Recognition of a Paenibacillus pullulanase by a helical minibinder

A phenylalanine, set in a loop among proline, isoleucine and leucine, marked this site on pullulanase from Paenibacillus. Beside the loop ran strands bearing both acidic and basic side chains.

Target sequence: MFTIKEYTVETVADPFKILSGERFEFLIDLEVEEDDELHHEAGVKLRVIYAVENGAGRIVKYEFLTADTGKYIDIEMEDDELAMVAQFCDENYGQA

Starting sequence of the 64-residue binder: GPSSSDSRFYREARRYVKKEFPGQRGTKAYRYLMLVLDELGGQPVSPARRAAVFAMIEQLRRAQ

This is the structural model for those sequences.
């Protein structure tokens, strides 16, 4: 289980107006225990695309990335981790 | 049916983008196009959607 540290959020531009609702890109700094499979010496970030339509949000896509080079880490979140991240995104997309 | 033809369009576009622009995987333009192709997969290919996909591909091509 990881914990959330710092983050940034921005709106995802949709210049062709082809996606329903709005999307927000989060880049989240994670704290990961050294014995966790997700742990990386350079650190780990989580990129999330959060979609909001009519006040209802959902995670559309996420990626774990090495903090130094942004390389993809092929690990899936557990259900409780997904729920925690979704709640975080729901509370914070307004800061975009 | 029409949904199988539409699904083929998005799947082939996705494959093409991955093959032709591997050096751009980290860019916002590439990630947005892949997001669009993933989210619209299985939905009808309208003239507007087709044009948008081609325009986004052209943006990647010009950045090379």
């Amino acid at each position: 289980m990881f914990t959330i540290k710092e983050y940034t959020v921005e709106t995802v531009a949709d210049p062709f107006k082809i996606l329903s609702g709005e999307r927000f890109e989060f880049l989240i700094d994670l704290e990961v225990e050294e014995d966790d499979e997700l742990h990386h010496e350079a650190g780990v970030k989580l990129r999330v695309i959060y979609a909001v339509e009519n006040g209802a949000g959902r995670i559309v896509k996420y990626e774990f990335l090495t903090a130094d080079t942004g390389k993809y880490i092929d690990i899936e979140m557990e259900d409780d981790e997904l729920a925690m991240v979704a709640q975080f995104c729901d509370e914070n997309y307004g800061q975009a | 049916g029409p949904s199988s033809s539409d699904s083929r369009f998005y799947r082939e576009a996705r494959r093409y983008v991955k093959k032709e622009f591997p050096g751009q995987r980290g860019t916002k333009a590439y990630r947005y196009l892949m997001l669009v192709l993933d989210e619209l997969g299985g939905q009808p290919v309208s003239p507007a959607r087709r044009a948008a996909v081609f325009a986004m591909i052209e943006q990647l091509r010009r950045a090379q």

All structures and changes in binding described here came from computation, and none was checked by experiment.

At the start, the binder's second helix formed salt bridges from K28 to target E10, R31 to target E25, D38 to target K61, and E39 to target R23 and R58. Between these, Y32 lay against target D14 and P15, L35 against target I49, and V36 against target I18 and L19. The third helix met target F16 through A52, A55 and M56. Each round mutated the best design so far, called the baseline.

In round 1, K28→R/V36→D/L40→R/R49→M sharply lowered predicted affinity relative to the starting baseline. No reliable complex could be modelled. Putting a carboxylate where V36 had touched the nonpolar target I18 and L19 was a plausible cause, although the four mutations could not be judged separately.

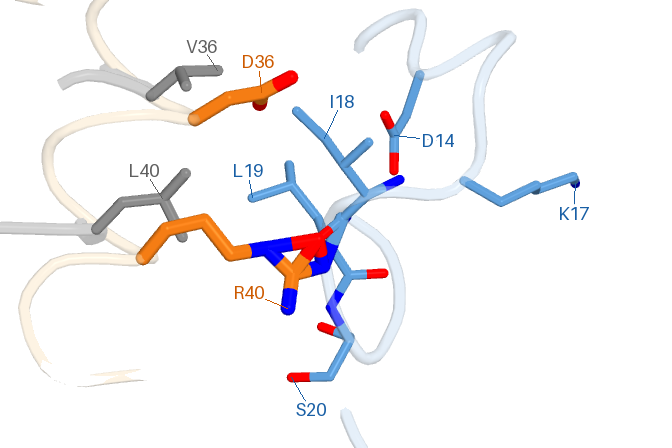
V36→D and L40→R near target D14, I18 and L19, with old side chains in gray, new ones in orange and target residues in blue. Each close-up shows one of several predicted models, with close polar atoms joined by dashes; the text follows the consensus of the predictions, so the two can differ.

The sequence containing M56→Y, in round 2, was predicted to bind more loosely. The methionine had rested on target F16. Tyrosine kept that contact, reached target P15 and hydrogen-bonded to target D14, while binder E39 came against target L19. These added contacts did not explain the decline.

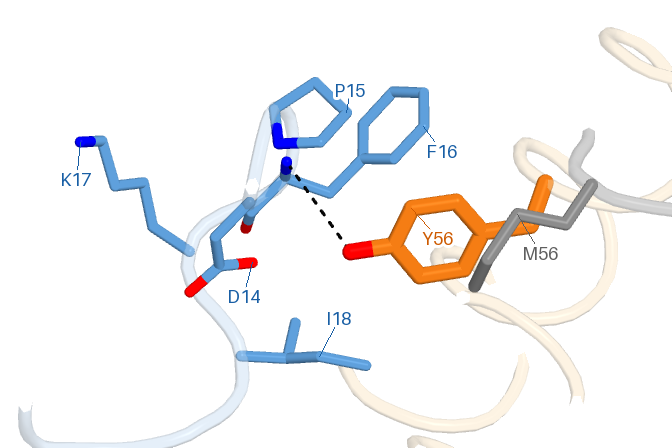
M56→Y beside target D14, P15 and F16.

For K19→R in round 3, the computed verdict was neutral. Neither side chain engaged the target from this position in the first helix. Elsewhere, binder L35 and E39 picked up target L19 and A52 left target I18, to no evident net effect.

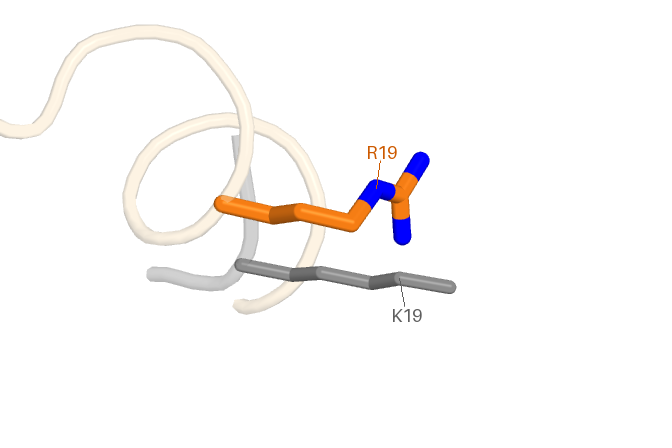
K19→R on the binder, with no target residue near enough to draw.

In round 4, R31→Y/Y32→M greatly reduced expected affinity, leaving the binder without a dependable placement. The pair removed the charge that had paired with target E25 and the tyrosine that had hydrogen-bonded to target D14. Either loss may have mattered.

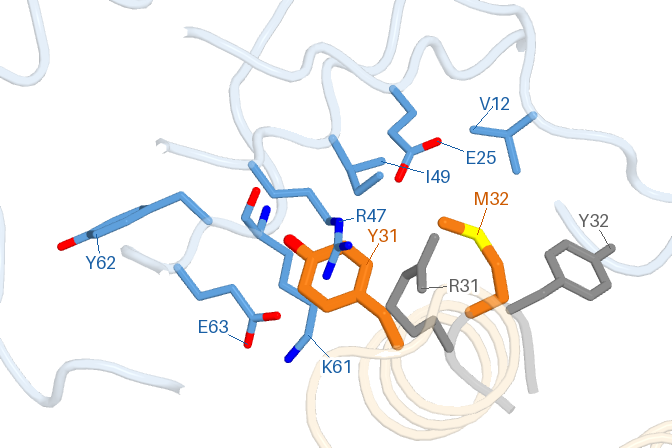
R31→Y and Y32→M near target V12, E25, R47 and I49.

The round 5 sequence, carrying R31→E/E39→D, bound more loosely in the prediction. The shorter D39 still paired with target R23 and R58, but E31 lost the bridge to target E25, which a like charge would tend to repel. That made position 31 the likelier cause, though binder K28 also lost its bridge to target E10, and V36 its contact with target L19.

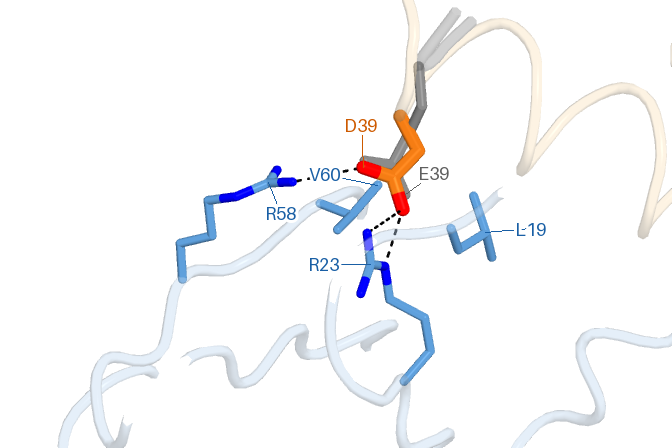
E39→D among target L19, R23, R58 and V60.

The predicted verdict on S4→A/K18→E in round 6 was neutral. Both positions lay in the binder's first helix and made no lasting contact with the target before or after mutation.

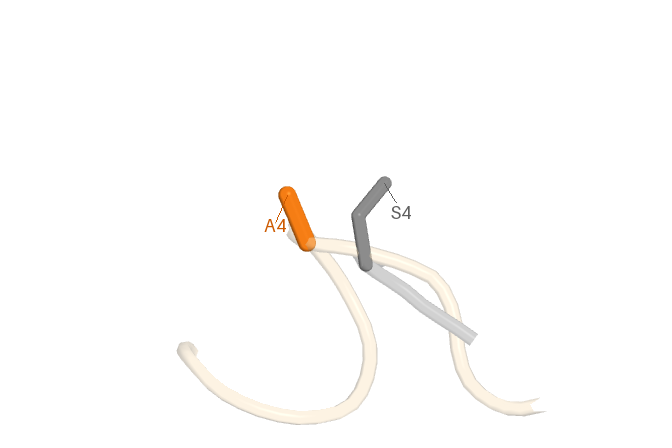
S4→A on the binder, too far from the target for any of its residues to appear.

In round 7, R15→E/Y32→N/L40→A/S46→T kept predicted affinity near baseline. The binder nevertheless shifted, and N32 touched target A13 in place of D14 and P15. Binder L35 reached target V12, V36 reached target D14, and E39 gained target L19 but lost its bridge to target R58. Position 40 stayed marginal, and positions 15 and 46 stayed out of contact. Gains and losses may have cancelled, and the starting design remained the baseline.

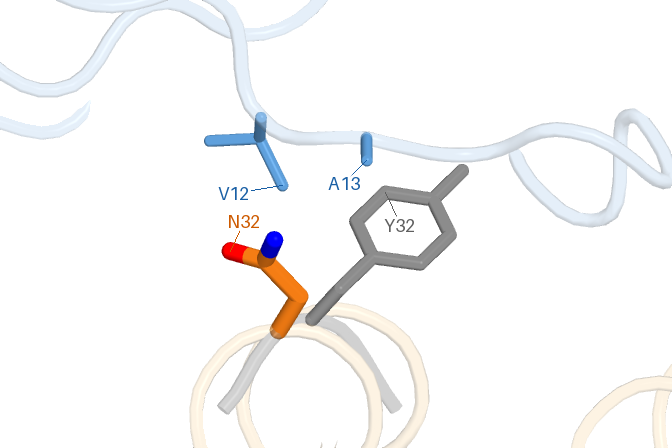
Y32→N beside target V12 and A13, with the old binder superimposed on the new pose.

The sequence containing Y32→D/L40→A, in round 8, was predicted to bind far more tightly and became the baseline. The binder shifted, with D32 settling against target V12 and A13 and hydrogen-bonding to the A13 backbone, despite the nearby negative charge of target E25. Binder K28 traded its bridge with target E10 for packing on that residue and a hydrogen bond to the target T11 backbone. L35 gained target V12, while R31 left both its partner, target E25, and the like-charged target R47.

A short carboxylate is well suited to accepting a hydrogen bond from a backbone amide, and may have let the helix sit more snugly. A40 only grazed target I18 and L19, as the leucine had, and it had also been present in round 7. This pointed toward D32, although neither mutation was tested alone.

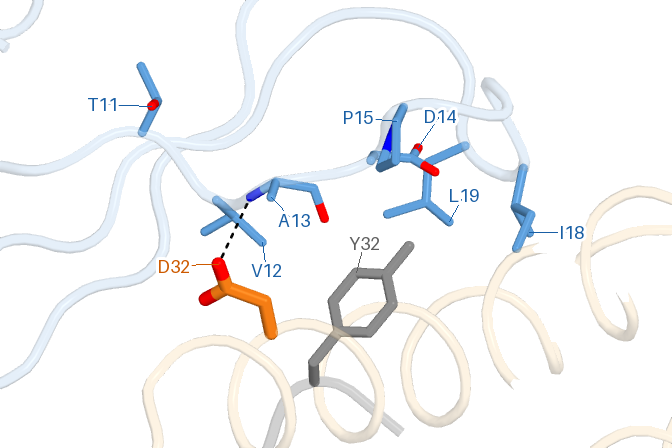
Y32→D beside target T11, V12, A13 and D14.

For V36→F in round 9, the computed verdict was strongly unfavorable, and no credible bound arrangement emerged. Valine had fitted against target D14, I18 and L19. Phenylalanine is also nonpolar, so its ring was probably just too large for the space.

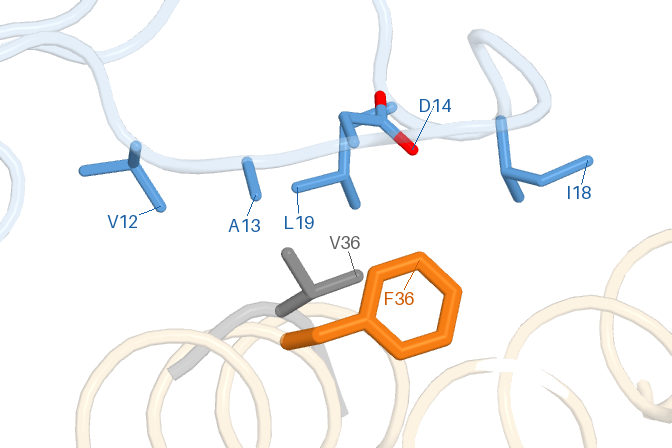
V36→F near target D14, I18 and L19.

In round 10, M56→Y raised predicted affinity and was carried forward. The methionine had by then been touching target P15, F16 and I18. Tyrosine retained these, added target A13 and hydrogen-bonded to its backbone, and binder D38 regained its bridge to target K61. The same mutation had been unfavorable in round 2, when it bonded to target D14. The intervening shift had apparently offered it a better partner, showing how a mutation's value can depend on its setting.

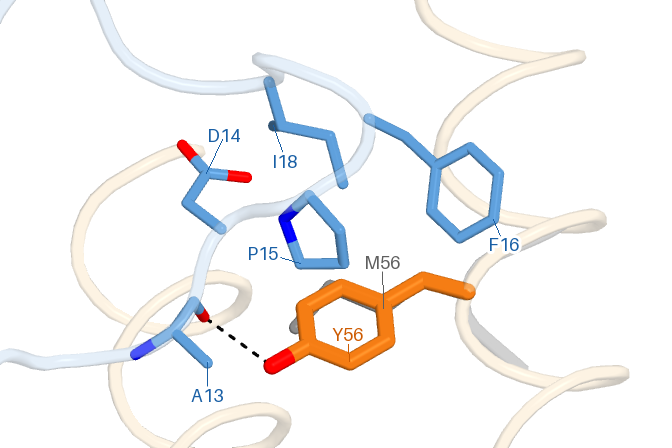
M56→Y against target A13, P15, F16 and I18.

The round 11 sequence, with V53→I, was expected to bind far more loosely. Both side chains touched target I18 from the third helix, but binder R49 lost its packing and backbone hydrogen bond there. D38 also lost its bridge to target K61, and R31 approached the like-charged target R47. One extra carbon may have been enough to wedge a close fit apart.

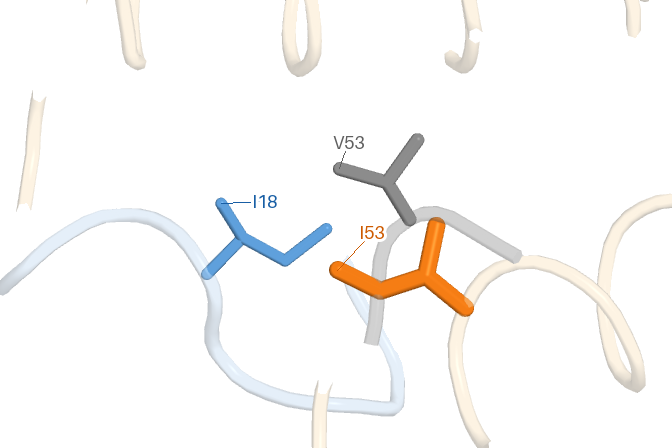
V53→I next to target I18.

The modelled verdict on D32→E/E39→K/Q43→N/A52→V in round 12 was strongly unfavorable. The binder moved, and E32 lay on target F16 without the bond to the target A13 backbone. K39 gave up the salt bridge to target R23 and sat near the positive target R47, while K28 lost target E10 and T11. New contacts, including N43 bonding to the backbone of target I18 and S20 and V52 touching target I18, evidently did not compensate.

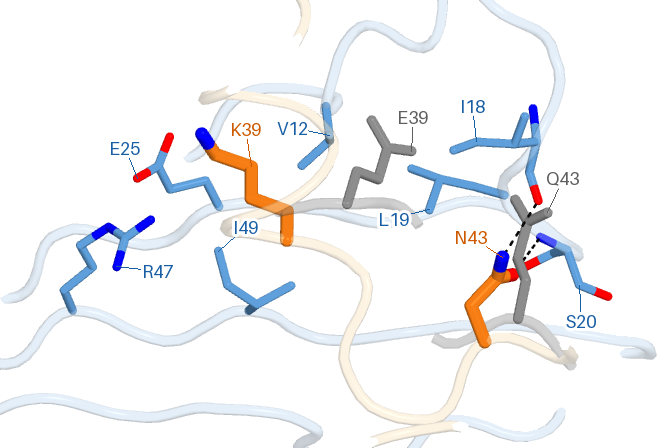
E39→K and Q43→N near target I18, L19, S20 and R47, with the old binder superimposed on the new pose.

In round 13, V36→K/E39→R/A40→G/A52→S lowered predicted affinity steeply, and the binder could not be placed with confidence. In the baseline arrangement, K36 would have pressed a charge against target I18 and L19, and R39 would have faced target R23. Glycine may also have weakened the helix, so no single cause could be assigned.

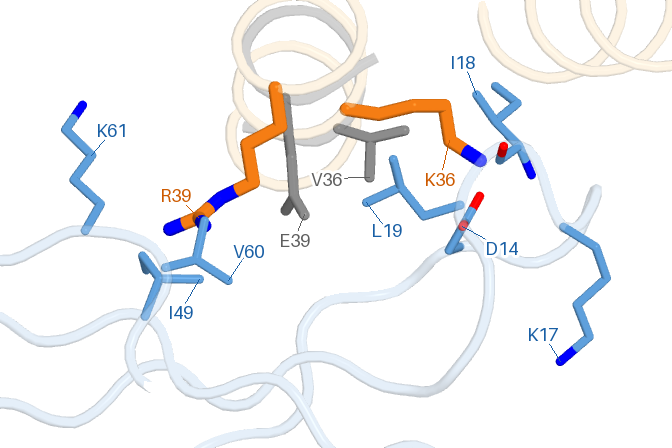
V36→K and E39→R near target I18, L19 and V60, with the variant superimposed on the earlier pose.

The sequence containing D38→E, in round 14, bound with essentially unchanged tightness in the model and was not kept. Either acid reached target K61, suggesting that this salt bridge tolerated a difference in length.

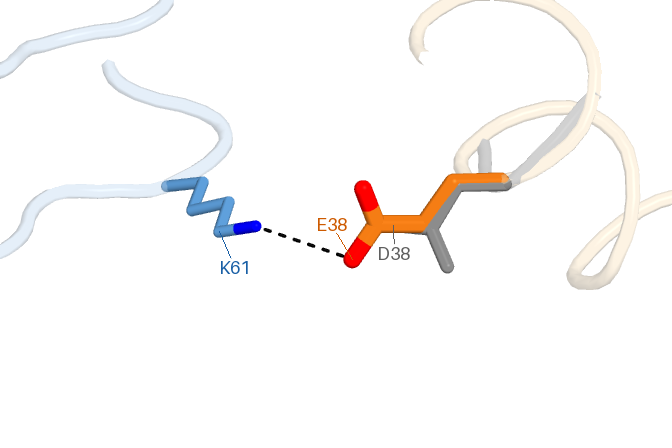
D38→E beside target K61.

For V36→S/Q43→V/A55→T/Y56→N in round 15, the predicted verdict was strongly unfavorable, with no trustworthy complex to inspect. Polar side chains had replaced V36, which lay on target I18 and L19, and A55 and Y56, which lay on target F16. Loss of nonpolar cover for the loop was a reasonable inference.

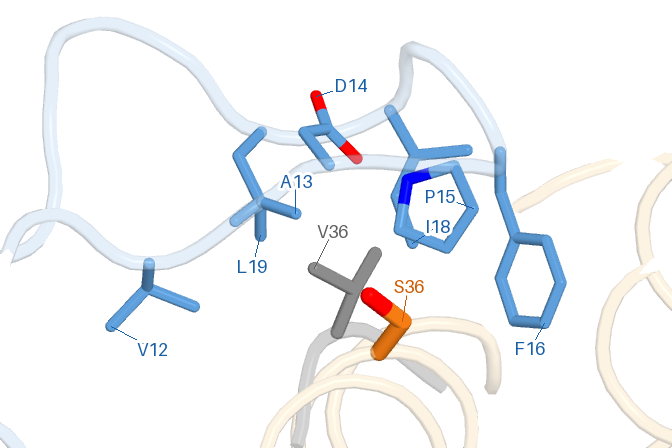
V36→S near target D14, I18 and L19.

In round 16, D38→E/G42→Q/V45→L/Q59→L raised computed affinity, and all four mutations entered the baseline. E38 kept the bridge to target K61, positions 42 and 45 made no persistent contact, and binder E39 regained its bridge to target R58. L59 touched target F16 as the glutamine had, but offered the ring a wholly nonpolar side chain. That may have helped, though only D38→E had been tested alone, with a neutral result.

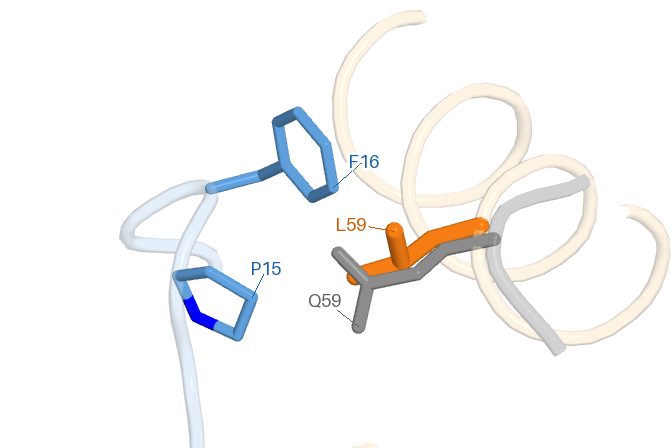
Q59→L beside target P15 and F16.

The round 17 sequence, with R31→K, was predicted to bind about as tightly as the baseline and was set aside. Lysine preserved the bridge to target E25, so either positive side chain seemed to serve. Binder D32 no longer sat close to target E25, without apparent benefit.

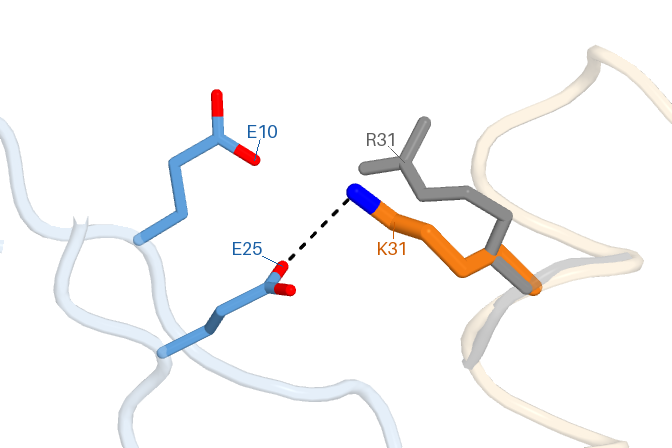
R31→K near target E10 and E25.

The computed verdict on E39→Q in round 18 was neutral, and E39 stayed. Glutamine kept contact with target L19 but lost target V60 and the bridges to target R23 and R58, and binder R31 lost its bridge to target E25. Meanwhile, binder Q43 met target L19 and bonded to the backbone of target I18 and S20. Either these gains compensated or the bridges had contributed little.

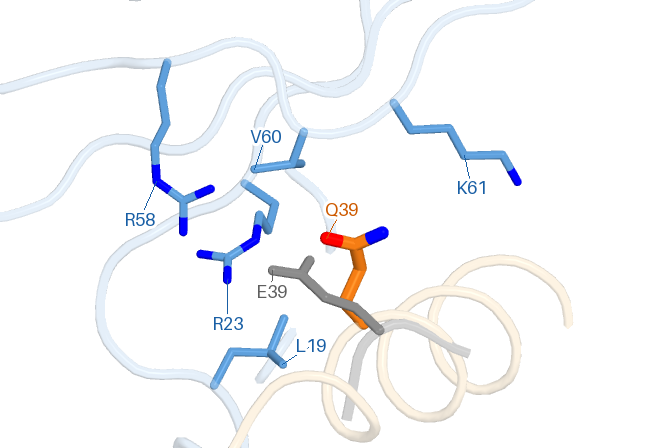
E39→Q among target L19, R23, R58 and V60.

In round 19, R31→E/R49→E/A55→G/Y56→A took predicted affinity far below baseline. E31 lost the bridge to target E25, E49 lost the backbone bond to target I18, and G55 scarcely reached target F16. A56 gave up the bond to target A13 and nearly all of the tyrosine's packing. The damage was probably shared among these losses.

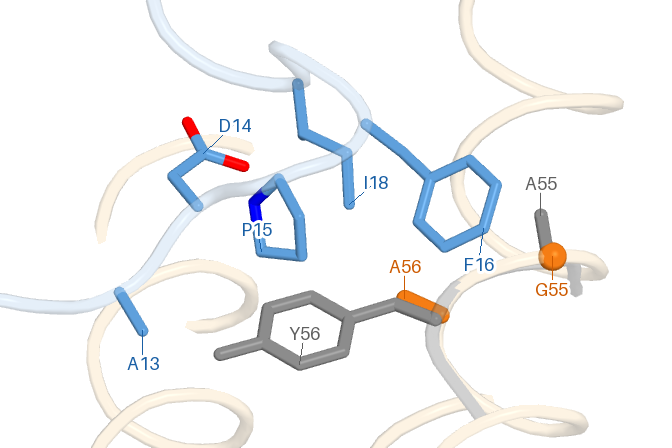
A55→G and Y56→A beside target A13, P15, F16 and I18.

The best design was that of round 16, carrying Y32→D/D38→E/L40→A/G42→Q/V45→L/M56→Y/Q59→L. Its interface was modelled with confidence, and it was predicted to bind far more tightly than the starting design.

Final sequence: GPSSSDSRFYREARRYVKKEFPGQRGTKAYRDLMLVLEEAGQQPLSPARRAAVFAYIELLRRAQ

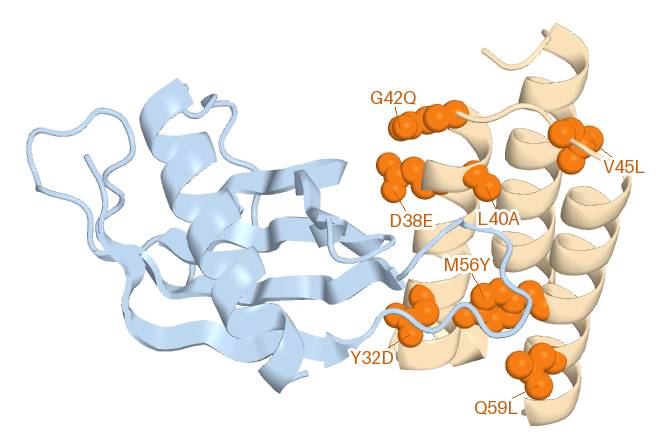
The whole final complex, with the target in pale blue, the binder in pale orange and side chains that differ from the start as orange spheres.

The predictions favored a binder that closely covered the target loop from V12 to L19 and hydrogen-bonded to its backbone. On the binder's second helix, this meant a short aspartate at 32, adopted together with alanine at 40, a leucine at 35 and a compact valine at 36. On the third helix, it meant valine at 53 and arginine at 49 against target I18, with alanines at 52 and 55 and leucine at 59 around target F16. Tyrosine at 56 was favored once the pose let it reach the target A13 backbone.

The surrounding charges appeared more forgiving: binder position 31 accepted arginine or lysine, 38 either acid, and 39 glutamate or glutamine. The predictions disfavored extra bulk at 36 or 53, along with combinations that made 36 polar or charged, reversed the charge at 31 or 39, or removed the ring at 56.